# Designing a minibinder against HscB

The target is the co-chaperone protein HscB from Buchnera aphidicola subsp. Acyrthosiphon pisum.

Target sequence: MNYFTLFDLPRKFNIDKKLLSQNFYKLQLKFHPDLFINDSESKKKIILEKSIQINKGYKTLKNFLNRAIYFLCLNGYEVKKETLLLKNNDFLIRYFSLYEQLDNLKENNFNKKELNNLEQIIQKKIIYCKKKIELEFEKTRYKKVIKIISELLFFEKIKDVLKKEYNIYLSQIN

Starting binder sequence: MTVKEIEFMKAVIYARMVLDGIKNISESKKKAFLNATPEEQKAAIEKAKNMSKEEFAQFGLKYFIEEVEIREKLLAQ

This is the structural model for those sequences.
């Protein structure tokens, strides 16, 4: 069926994460393979497959981006992360200066004020993208959501690279 | 991707940023271009001239991702 039905959630992008976790826990208790150790091999296989489905569904719905892609798929929009960045070139051009800010940080030994400023800029953009995705899903504007997801992917990637670069820097000065 | 290939990508990005009139270019990219051989500089300029805005945006993103991944691999050794 679908993961919203599996976890007894309304079919809406905006979910109650506490309810998701509670329903995941109930399903794990009901279908844990250890509870069926003395059952037939065919029943143990069915239970294992169900447990895998439960775990996969939880991981998908728990994560904002994976939930967004999954919900788009349910509404007839197949989305691949690799191609999303390729489709928003005007956005990539406008935000090229963030690449340069990161390079400048590497060249000035990660000045604390500049690092904090860049982290705040990136985080504010991520928060804005997430809020806008939630709003546009409520309006059923799925094509607009896809565009904003490409923006979110870009900022998440920059955040990841900045974190990696800072960790590399720290490893070199200790 | 190799360190030498990353240096060429920096040189291409530098050349394109200069052609587009961008002024605040990192020293790392500037050095990659200036330290390249004349043959490599010519290749970088040609590559930069022939990329569309779309191709350049994707080229820059690839560089951004690949550069940190290579350095992580080197640190893991």
């Amino acid at each position: 069926m679908n993961y919203f039905t599996l976890f007894d959630l309304p079919r809406k992008f905006n979910i109650d994460k506490k309810l998701l976790s509670q329903n995941f826990y109930k399903l794990q208790l009901k279908f844990h393979p250890d509870l069926f150790i003395n059952d037939s091999e065919s029943k143990k296989k069915i239970i294992l497959e169900k447990s895998i489905q439960i775990n996969k569904g939880y991981k998908t719905l728990k994560n904002f981006l994976n939930r967004a892609i999954y919900f788009l798929c349910l509404n007839g929009y197949e989305v691949k992360k690799e191609t999303l960045l390729l489709k928003n070139n005007d956005f990539l051009i406008r935000y090229f200066s963030l690449y340069e800010q990161l390079d400048n940080l590497k060249e000035n030994n990660f000045n604390k004020k500049e690092l904090n400023n860049l982290e705040q800029i990136i985080q504010k953009k991520i928060i804005y993208c997430k809020k806008k995705i939630e709003l546009e899903f409520e309006k059923t504007r799925y094509k607009k959501v896809i565009k904003i997801i490409s923006e979110l992917l870009f900022f998440e990637k920059i955040k990841d690279v900045l974190k990696k670069e800072y960790n590399i820097y720290l490893s070199q000065i200790n | 991707m190799t360190v030498k290939e990353i240096e060429f990508m920096k040189a291409v990005i530098y050349a394109r940023m200069v052609l587009d009139g961008i002024k605040n270019i990192s020293e790392s990219k500037k050095k990659a271009f200036l330290n390249a051989t004349p043959e490599e500089q010519k290749a970088a300029i040609e590559k930069a001239k022939n990329m569309s805005k779309e191709e350049f945006a994707q080229f820059g993103l690839k560089y951004f991702i690949e550069e940190v991944e290579i350095r992580e691999k080197l640190l893991a050794q």

All structures and binding effects described here are computed predictions, so experiments might tell a different story.

## 1. Ser26His

What happens when histidine replaces Ser26 in a binder loop?

Prediction: Binding is reduced. Ser26 hydrogen-bonds to target Asp103 and, through its backbone, to target Glu100. The mutant cannot be placed reliably, perhaps because a ring is too bulky here. The starting sequence remains the working design.

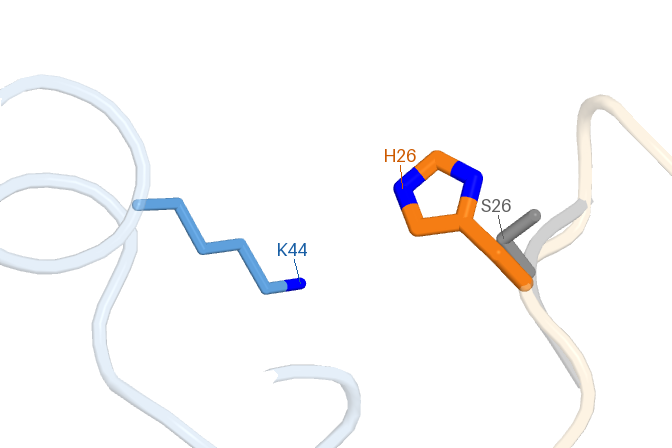
Ser26His near target Lys44, with the old binder overlaid on the new pose (old side chain gray, new one orange, target blue). In every panel, a dashed line is a polar contact in that particular model; the text counts only contacts that most of the models share.

## 2. Arg71Glu

How does reversing a charge in binder helix 4 affect binding?

Prediction: Arg71Glu reduces predicted binding and is dropped. Arg71 lies near the like-charged target Lys106, but forms a salt bridge with target Glu165 and touches Ile168. The new pose is uncertain; repulsion from Glu165 probably outweighs any attraction to Lys106.

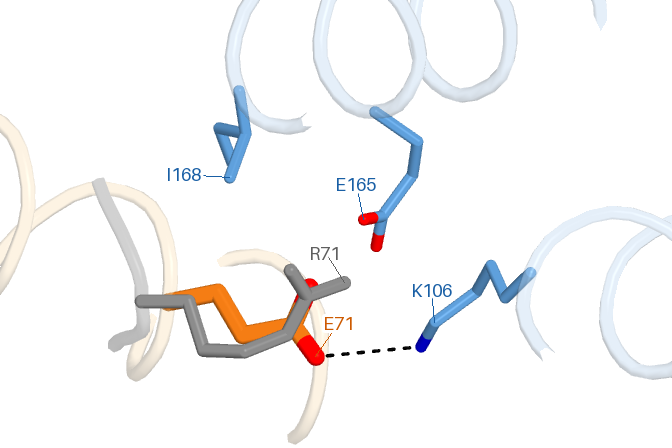
Arg71Glu with target Lys106, Glu165 and Ile168.

## 3. Phe56Lys

What follows from putting lysine at position 56 of binder helix 4?

Prediction: Modelled binding is reduced, so Phe56 stays. Its ring rests against target Phe96, a nonpolar pairing that a flexible, charged lysine likely cannot reproduce. No dependable arrangement emerges for the mutant.

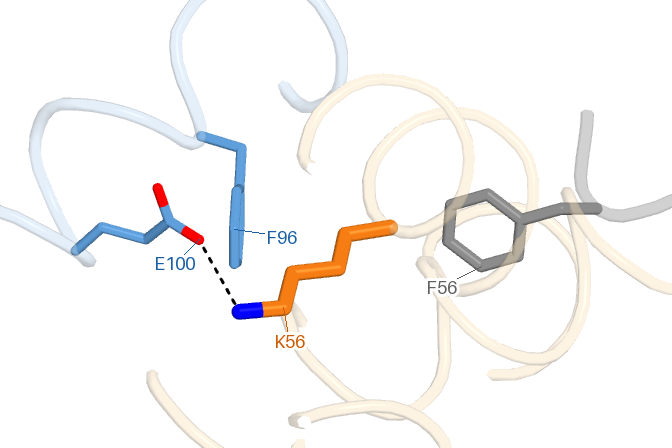
Phe56Lys with target Phe96 and Glu100, the old binder overlaid on the new pose.

## 4. Gln58Leu

How does leucine compare with the binder's Gln58 in helix 4?

Prediction: With leucine, expected binding is reduced, and the substitution is discarded. Gln58 touches target Leu86 and hydrogen-bonds to target Asn89. Leucine's side chain cannot make that bond, a plausible cause, although the mutant's placement is unclear.

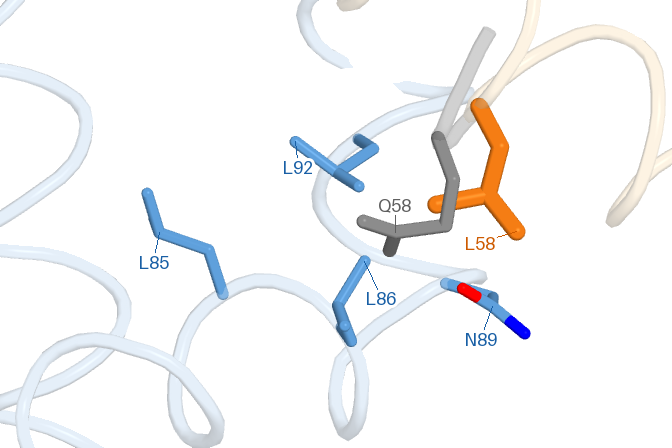
Gln58Leu with target Leu85, Leu86, Asn89 and Leu92.

## 5. Tyr63Lys and Phe64Asp

What if two aromatic residues in binder helix 4 become charged?

Prediction: The pair reduces computed binding and is not kept. Tyr63 only grazes target Asp103, whereas Phe64 nestles among target Tyr99, Leu102, Ile158 and Val161. Aspartate in that hydrophobic patch is the likelier problem, but the pose is unreliable and neither substitution is tested alone.

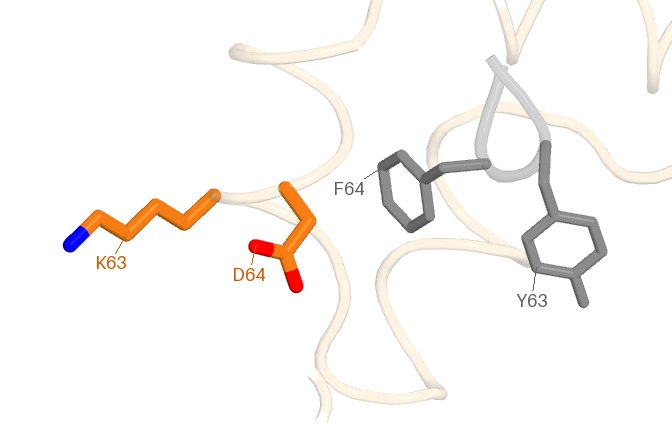
Tyr63Lys and Phe64Asp, the old binder overlaid on the new pose.

## 6. Glu54Ile

What does isoleucine do at position 54, early in binder helix 4?

Prediction: Binding is essentially unchanged, and the working design stands. Glu54 lies against target Asn89. The mutant's position on the target is uncertain, so contacts cannot explain the tie.

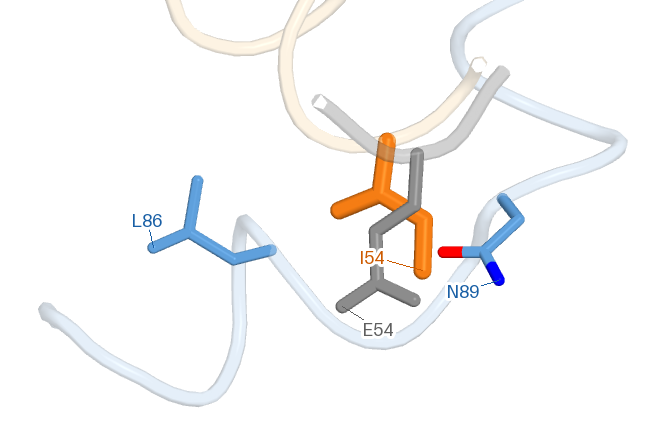
Glu54Ile with target Leu86 and Asn89.

## 7. Ile22Lys

How does the binder respond to lysine in place of its loop residue Ile22?

Prediction: Modelled binding is improved, and this mutant becomes the working design. Neither residue touches the target consistently. Elsewhere, binder Leu61 gains contact with target Tyr99, so the effect may be indirect.

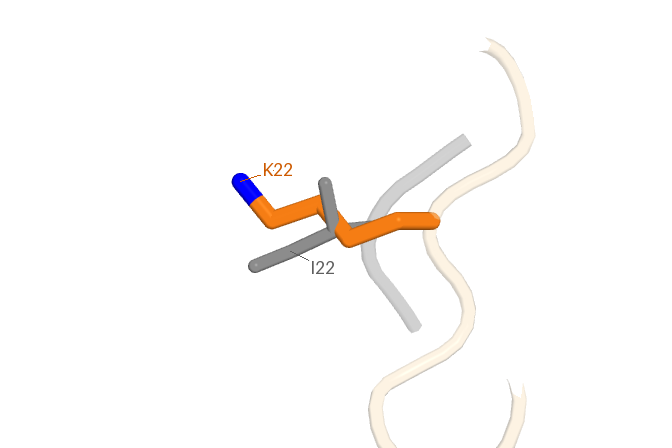
Ile22Lys, with no target residue close enough to draw.

## 8. Lys29Tyr and Gln58His

What comes of pairing Lys29Tyr in binder helix 2 with Gln58His in helix 4?

Prediction: Expected binding is greatly reduced, and both are dropped. In the working design, Lys29 forms a salt bridge with target Asp103, while Gln58 hydrogen-bonds to target Asn89 and the Leu86 backbone. Disrupting either site could explain the loss, though no trustworthy pose confirms this.

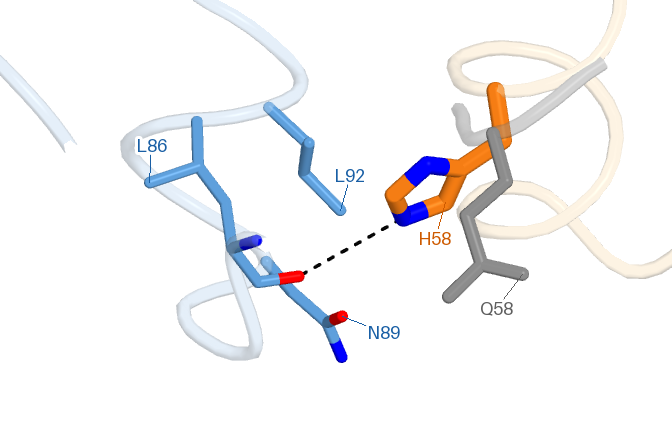
Gln58His with target Leu86, Asn89 and Leu92.

## 9. Gln58Glu and Gly60Met

How do glutamate at 58 and methionine at 60 fare in binder helix 4?

Prediction: Together they greatly improve predicted binding and join the working design. Position 58 trades its hydrogen bonds to target Leu86 and Asn89 for contact with Leu92. Gly60 hardly reaches target Phe96 and Tyr99, whereas Met60 settles against Tyr99, plausibly filling empty space.

Binder Glu69 also gains a salt bridge with target Lys164, while binder Met17 and Glu54 lose contact with target Glu100 and Asn89, respectively. Neither substitution can be credited alone.

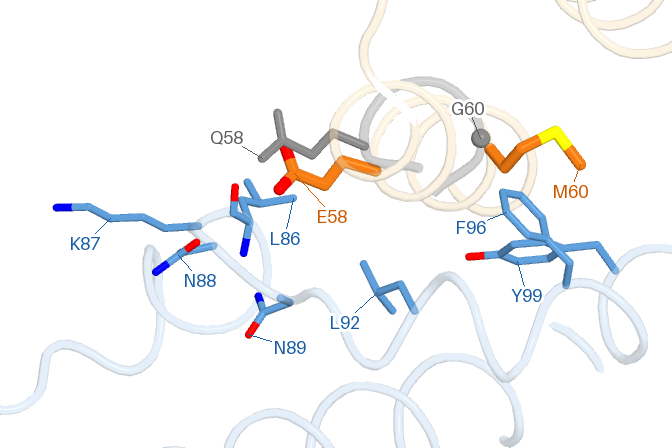
Gln58Glu and Gly60Met with target residues including Leu86, Asn89, Leu92, Phe96 and Tyr99.

## 10. Ala57Tyr and Glu69Asp

What results from enlarging residue 57 and shortening residue 69 in binder helix 4?

Prediction: Computed binding is sharply reduced, so neither is kept. Ala57 sits against target Leu92 and makes a backbone hydrogen bond to target Tyr99; Glu69 pairs with target Lys164. Tyrosine may crowd the interface, or aspartate may fall short, but the mutant's geometry is unresolved.

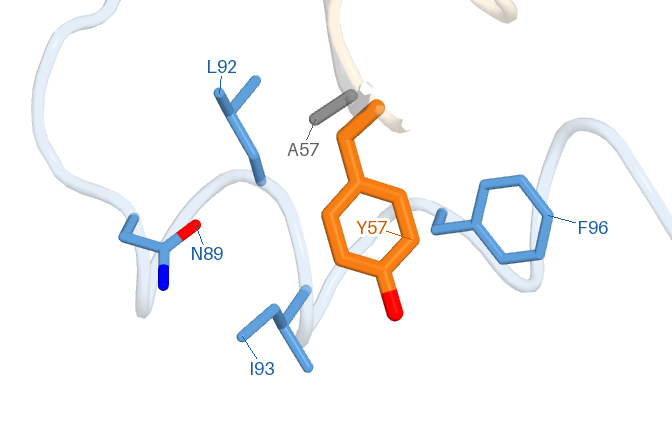
Ala57Tyr with target Asn89, Leu92, Ile93 and Phe96.

## 11. Lys29Val and Phe64Trp

What is the effect of Lys29Val in binder helix 2 alongside Phe64Trp in helix 4?

Prediction: This mutant shows greatly reduced predicted binding and is set aside. Valine cannot keep Lys29's salt bridge to target Asp103, and tryptophan may overfill Phe64's site against target Tyr99, Leu102 and Asp103. The pose is doubtful, and either substitution could be responsible.

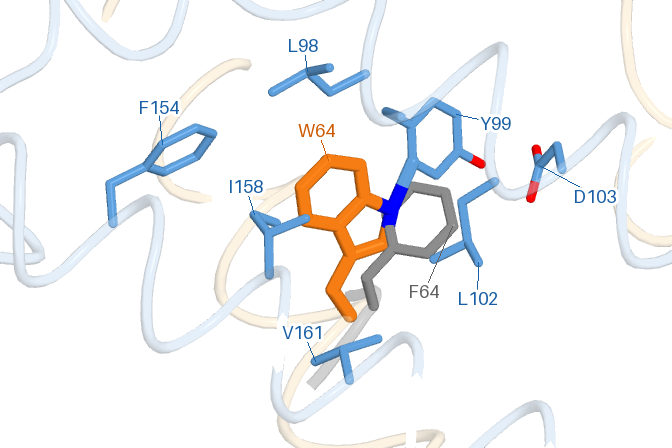
Phe64Trp with target residues including Tyr99, Leu102, Asp103, Ile158 and Val161.

## 12. Leu61Phe and Arg71Lys

How do phenylalanine at 61 and lysine at 71 perform in binder helix 4?

Prediction: Binding is slightly improved, and both enter the working design. Like leucine, Phe61 touches target Leu85, Tyr99 and Phe154, but it also reaches Leu92, Lys157 and Ile158. Lys71 retains arginine's contacts, so the ring seems the likelier contributor, though it is not tested alone.

Binder Ser28 gains a backbone hydrogen bond to target Glu107. Possibly offsetting this, binder Lys53, Ala57 and Glu69 lose their respective links to target Ile93, Tyr99 and Lys164.

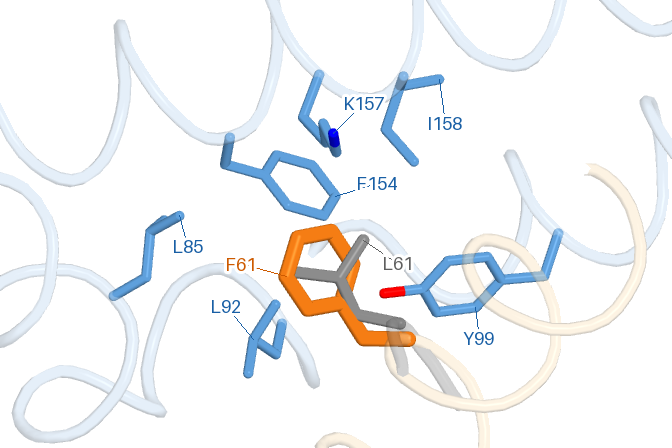
Leu61Phe with target Leu85, Leu92, Tyr99, Phe154, Lys157 and Ile158.

## 13. Ile65Val

What happens when Ile65 in binder helix 4 becomes valine?

Prediction: Expected binding is about the same, so isoleucine stays. Both side chains lean on target Lys157, suggesting that the extra carbon matters little. Binder Glu69 gains a salt bridge with that lysine, while binder Phe61 loses contact with target Tyr99.

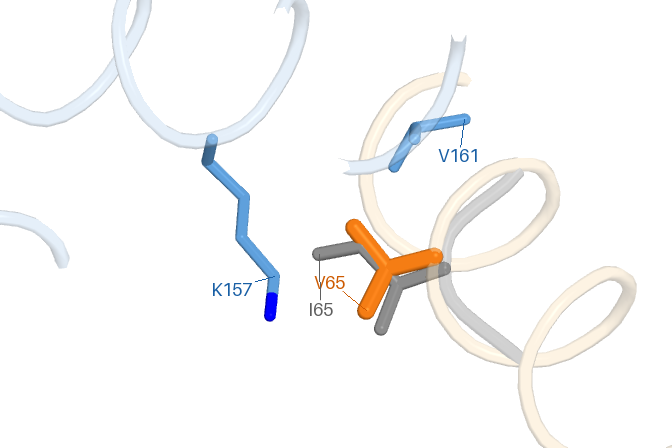
Ile65Val with target Lys157 and Val161.

## 14. Ile65Glu

What happens when the same isoleucine becomes glutamate?

Prediction: Modelled binding is greatly reduced, and the substitution is rejected. Although glutamate could in principle pair with target Lys157, no convincing pose emerges. Isoleucine and valine probably suit this site because they cover the lysine's nonpolar stem.

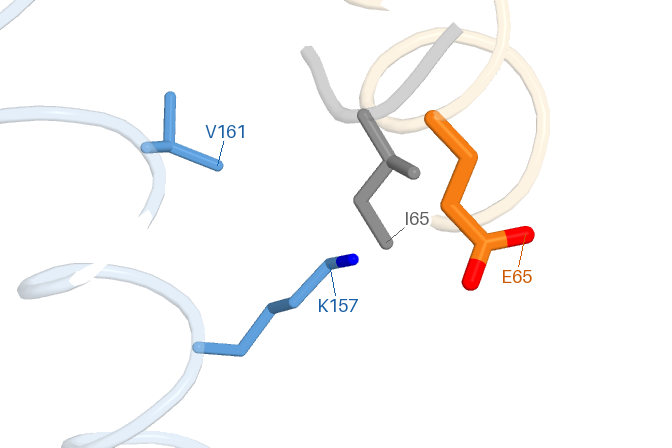
Ile65Glu with target Lys157 and Val161.

## 15. Ser26His and Glu72Trp

How does the binder fare with Ser26His in the loop and Glu72Trp in helix 4?

Prediction: The combination strongly reduces computed binding and is discarded. Ser26 touches target Asp103; Glu72 contacts target Ile168 and forms a salt bridge with Lys164 that tryptophan cannot make. The new contacts are uncertain, and since Ser26His is unfavorable alone in mutant 1, tryptophan's share is unknown.

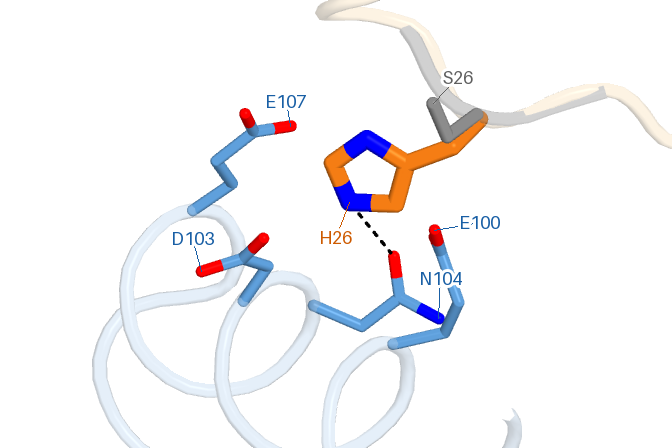
Ser26His with target Glu100, Asp103, Asn104 and Glu107, the old binder overlaid on the new pose.

## 16. Glu54Thr

What does threonine do at position 54 of binder helix 4?

Prediction: Threonine improves predicted binding and joins the working design. Glu54 rests against target Asn89 and Ile93, which Thr54 merely brushes. Binder Lys53 regains contact with target Ile93, while binder Phe61 loses target Tyr99. Given isoleucine's neutral result, a small polar residue may fit best, but the contacts offer no clear explanation.

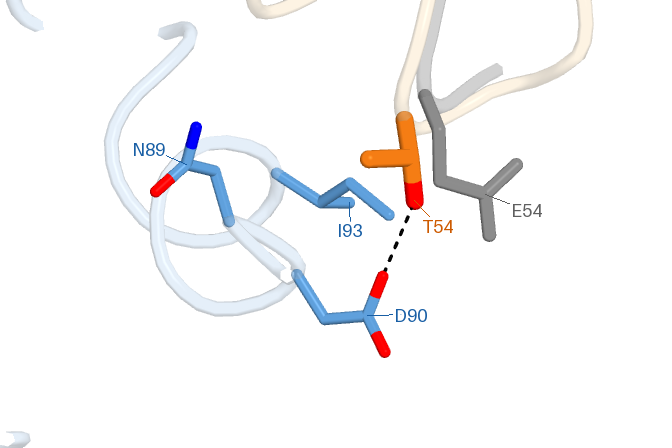
Glu54Thr with target Asn89, Asp90 and Ile93.

## 17. Thr54Glu and Met60Arg

What if glutamate returns to position 54 while arginine replaces Met60 in binder helix 4?

Prediction: Expected binding is reduced, and the working design stands. Glu54 touches target Ile93. Arg60 keeps methionine's contact with target Tyr99, adding Phe96 and a salt bridge to Glu100. Despite further gains elsewhere, binder Ser28 and Glu58 lose hydrogen bonds to target Glu107 and Asn89, respectively. Undoing Glu54Thr could account for the decline, leaving arginine's own effect open.

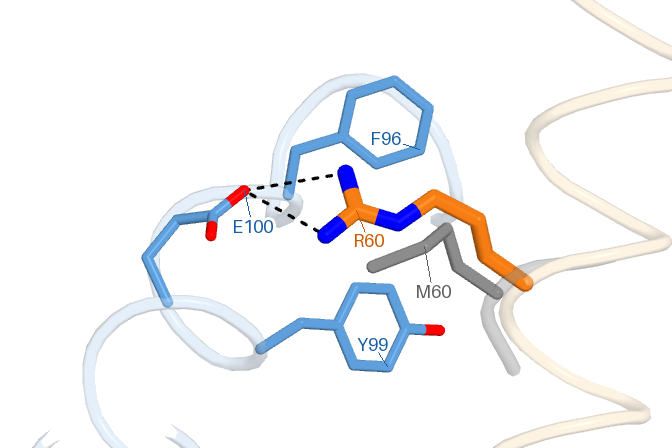
Met60Arg with target Phe96, Tyr99 and Glu100.

## What HscB wants from a binder

The best design is mutant 16, carrying Ile22Lys, Glu54Thr, Gln58Glu, Gly60Met, Leu61Phe and Arg71Lys. Its predicted binding is greatly improved over the start, and its interface is modelled with confidence.

Final sequence: MTVKEIEFMKAVIYARMVLDGKKNISESKKKAFLNATPEEQKAAIEKAKNMSKTEFAEFMFKYFIEEVEIKEKLLAQ

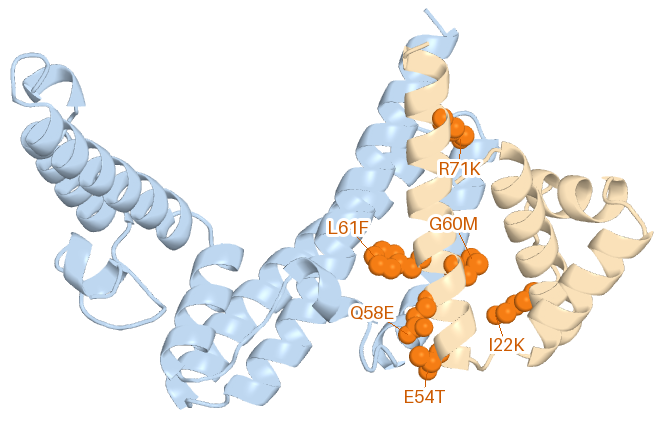
The final complex, with the target pale blue, the binder pale orange and side chains that differ from the start as orange spheres.

The predictions favor a hydrophobic face on binder helix 4. Phe56 meets target Phe96, small Ala57 fits against target Leu92 and Ile93, and Met60 covers target Tyr99. Phe61 reaches target Leu85, Phe154 and Ile158, while Phe64 lies on target Tyr99 and Leu102. Isoleucine or valine at 65 suits target Lys157.

Around this face, the favored design uses complementary charges: binder Lys29, Glu67, Glu69, Lys71 and Glu72 pair with target Asp103, Lys106, Lys157, Glu165 and Lys164, respectively. Binder Glu58 hydrogen-bonds to target Asn89, and the backbone of binder residues 27 and 28 to target Glu107. Lysine at 22 and threonine at 54 are also favored, despite little or no direct contact.

The predictions argue against histidine at binder position 26, lysine at 56, leucine at 58 and glutamate at 65 or 71. More tentatively, because the evidence comes from paired substitutions, they favor keeping Lys29 and Phe64 and avoiding bulk at 57.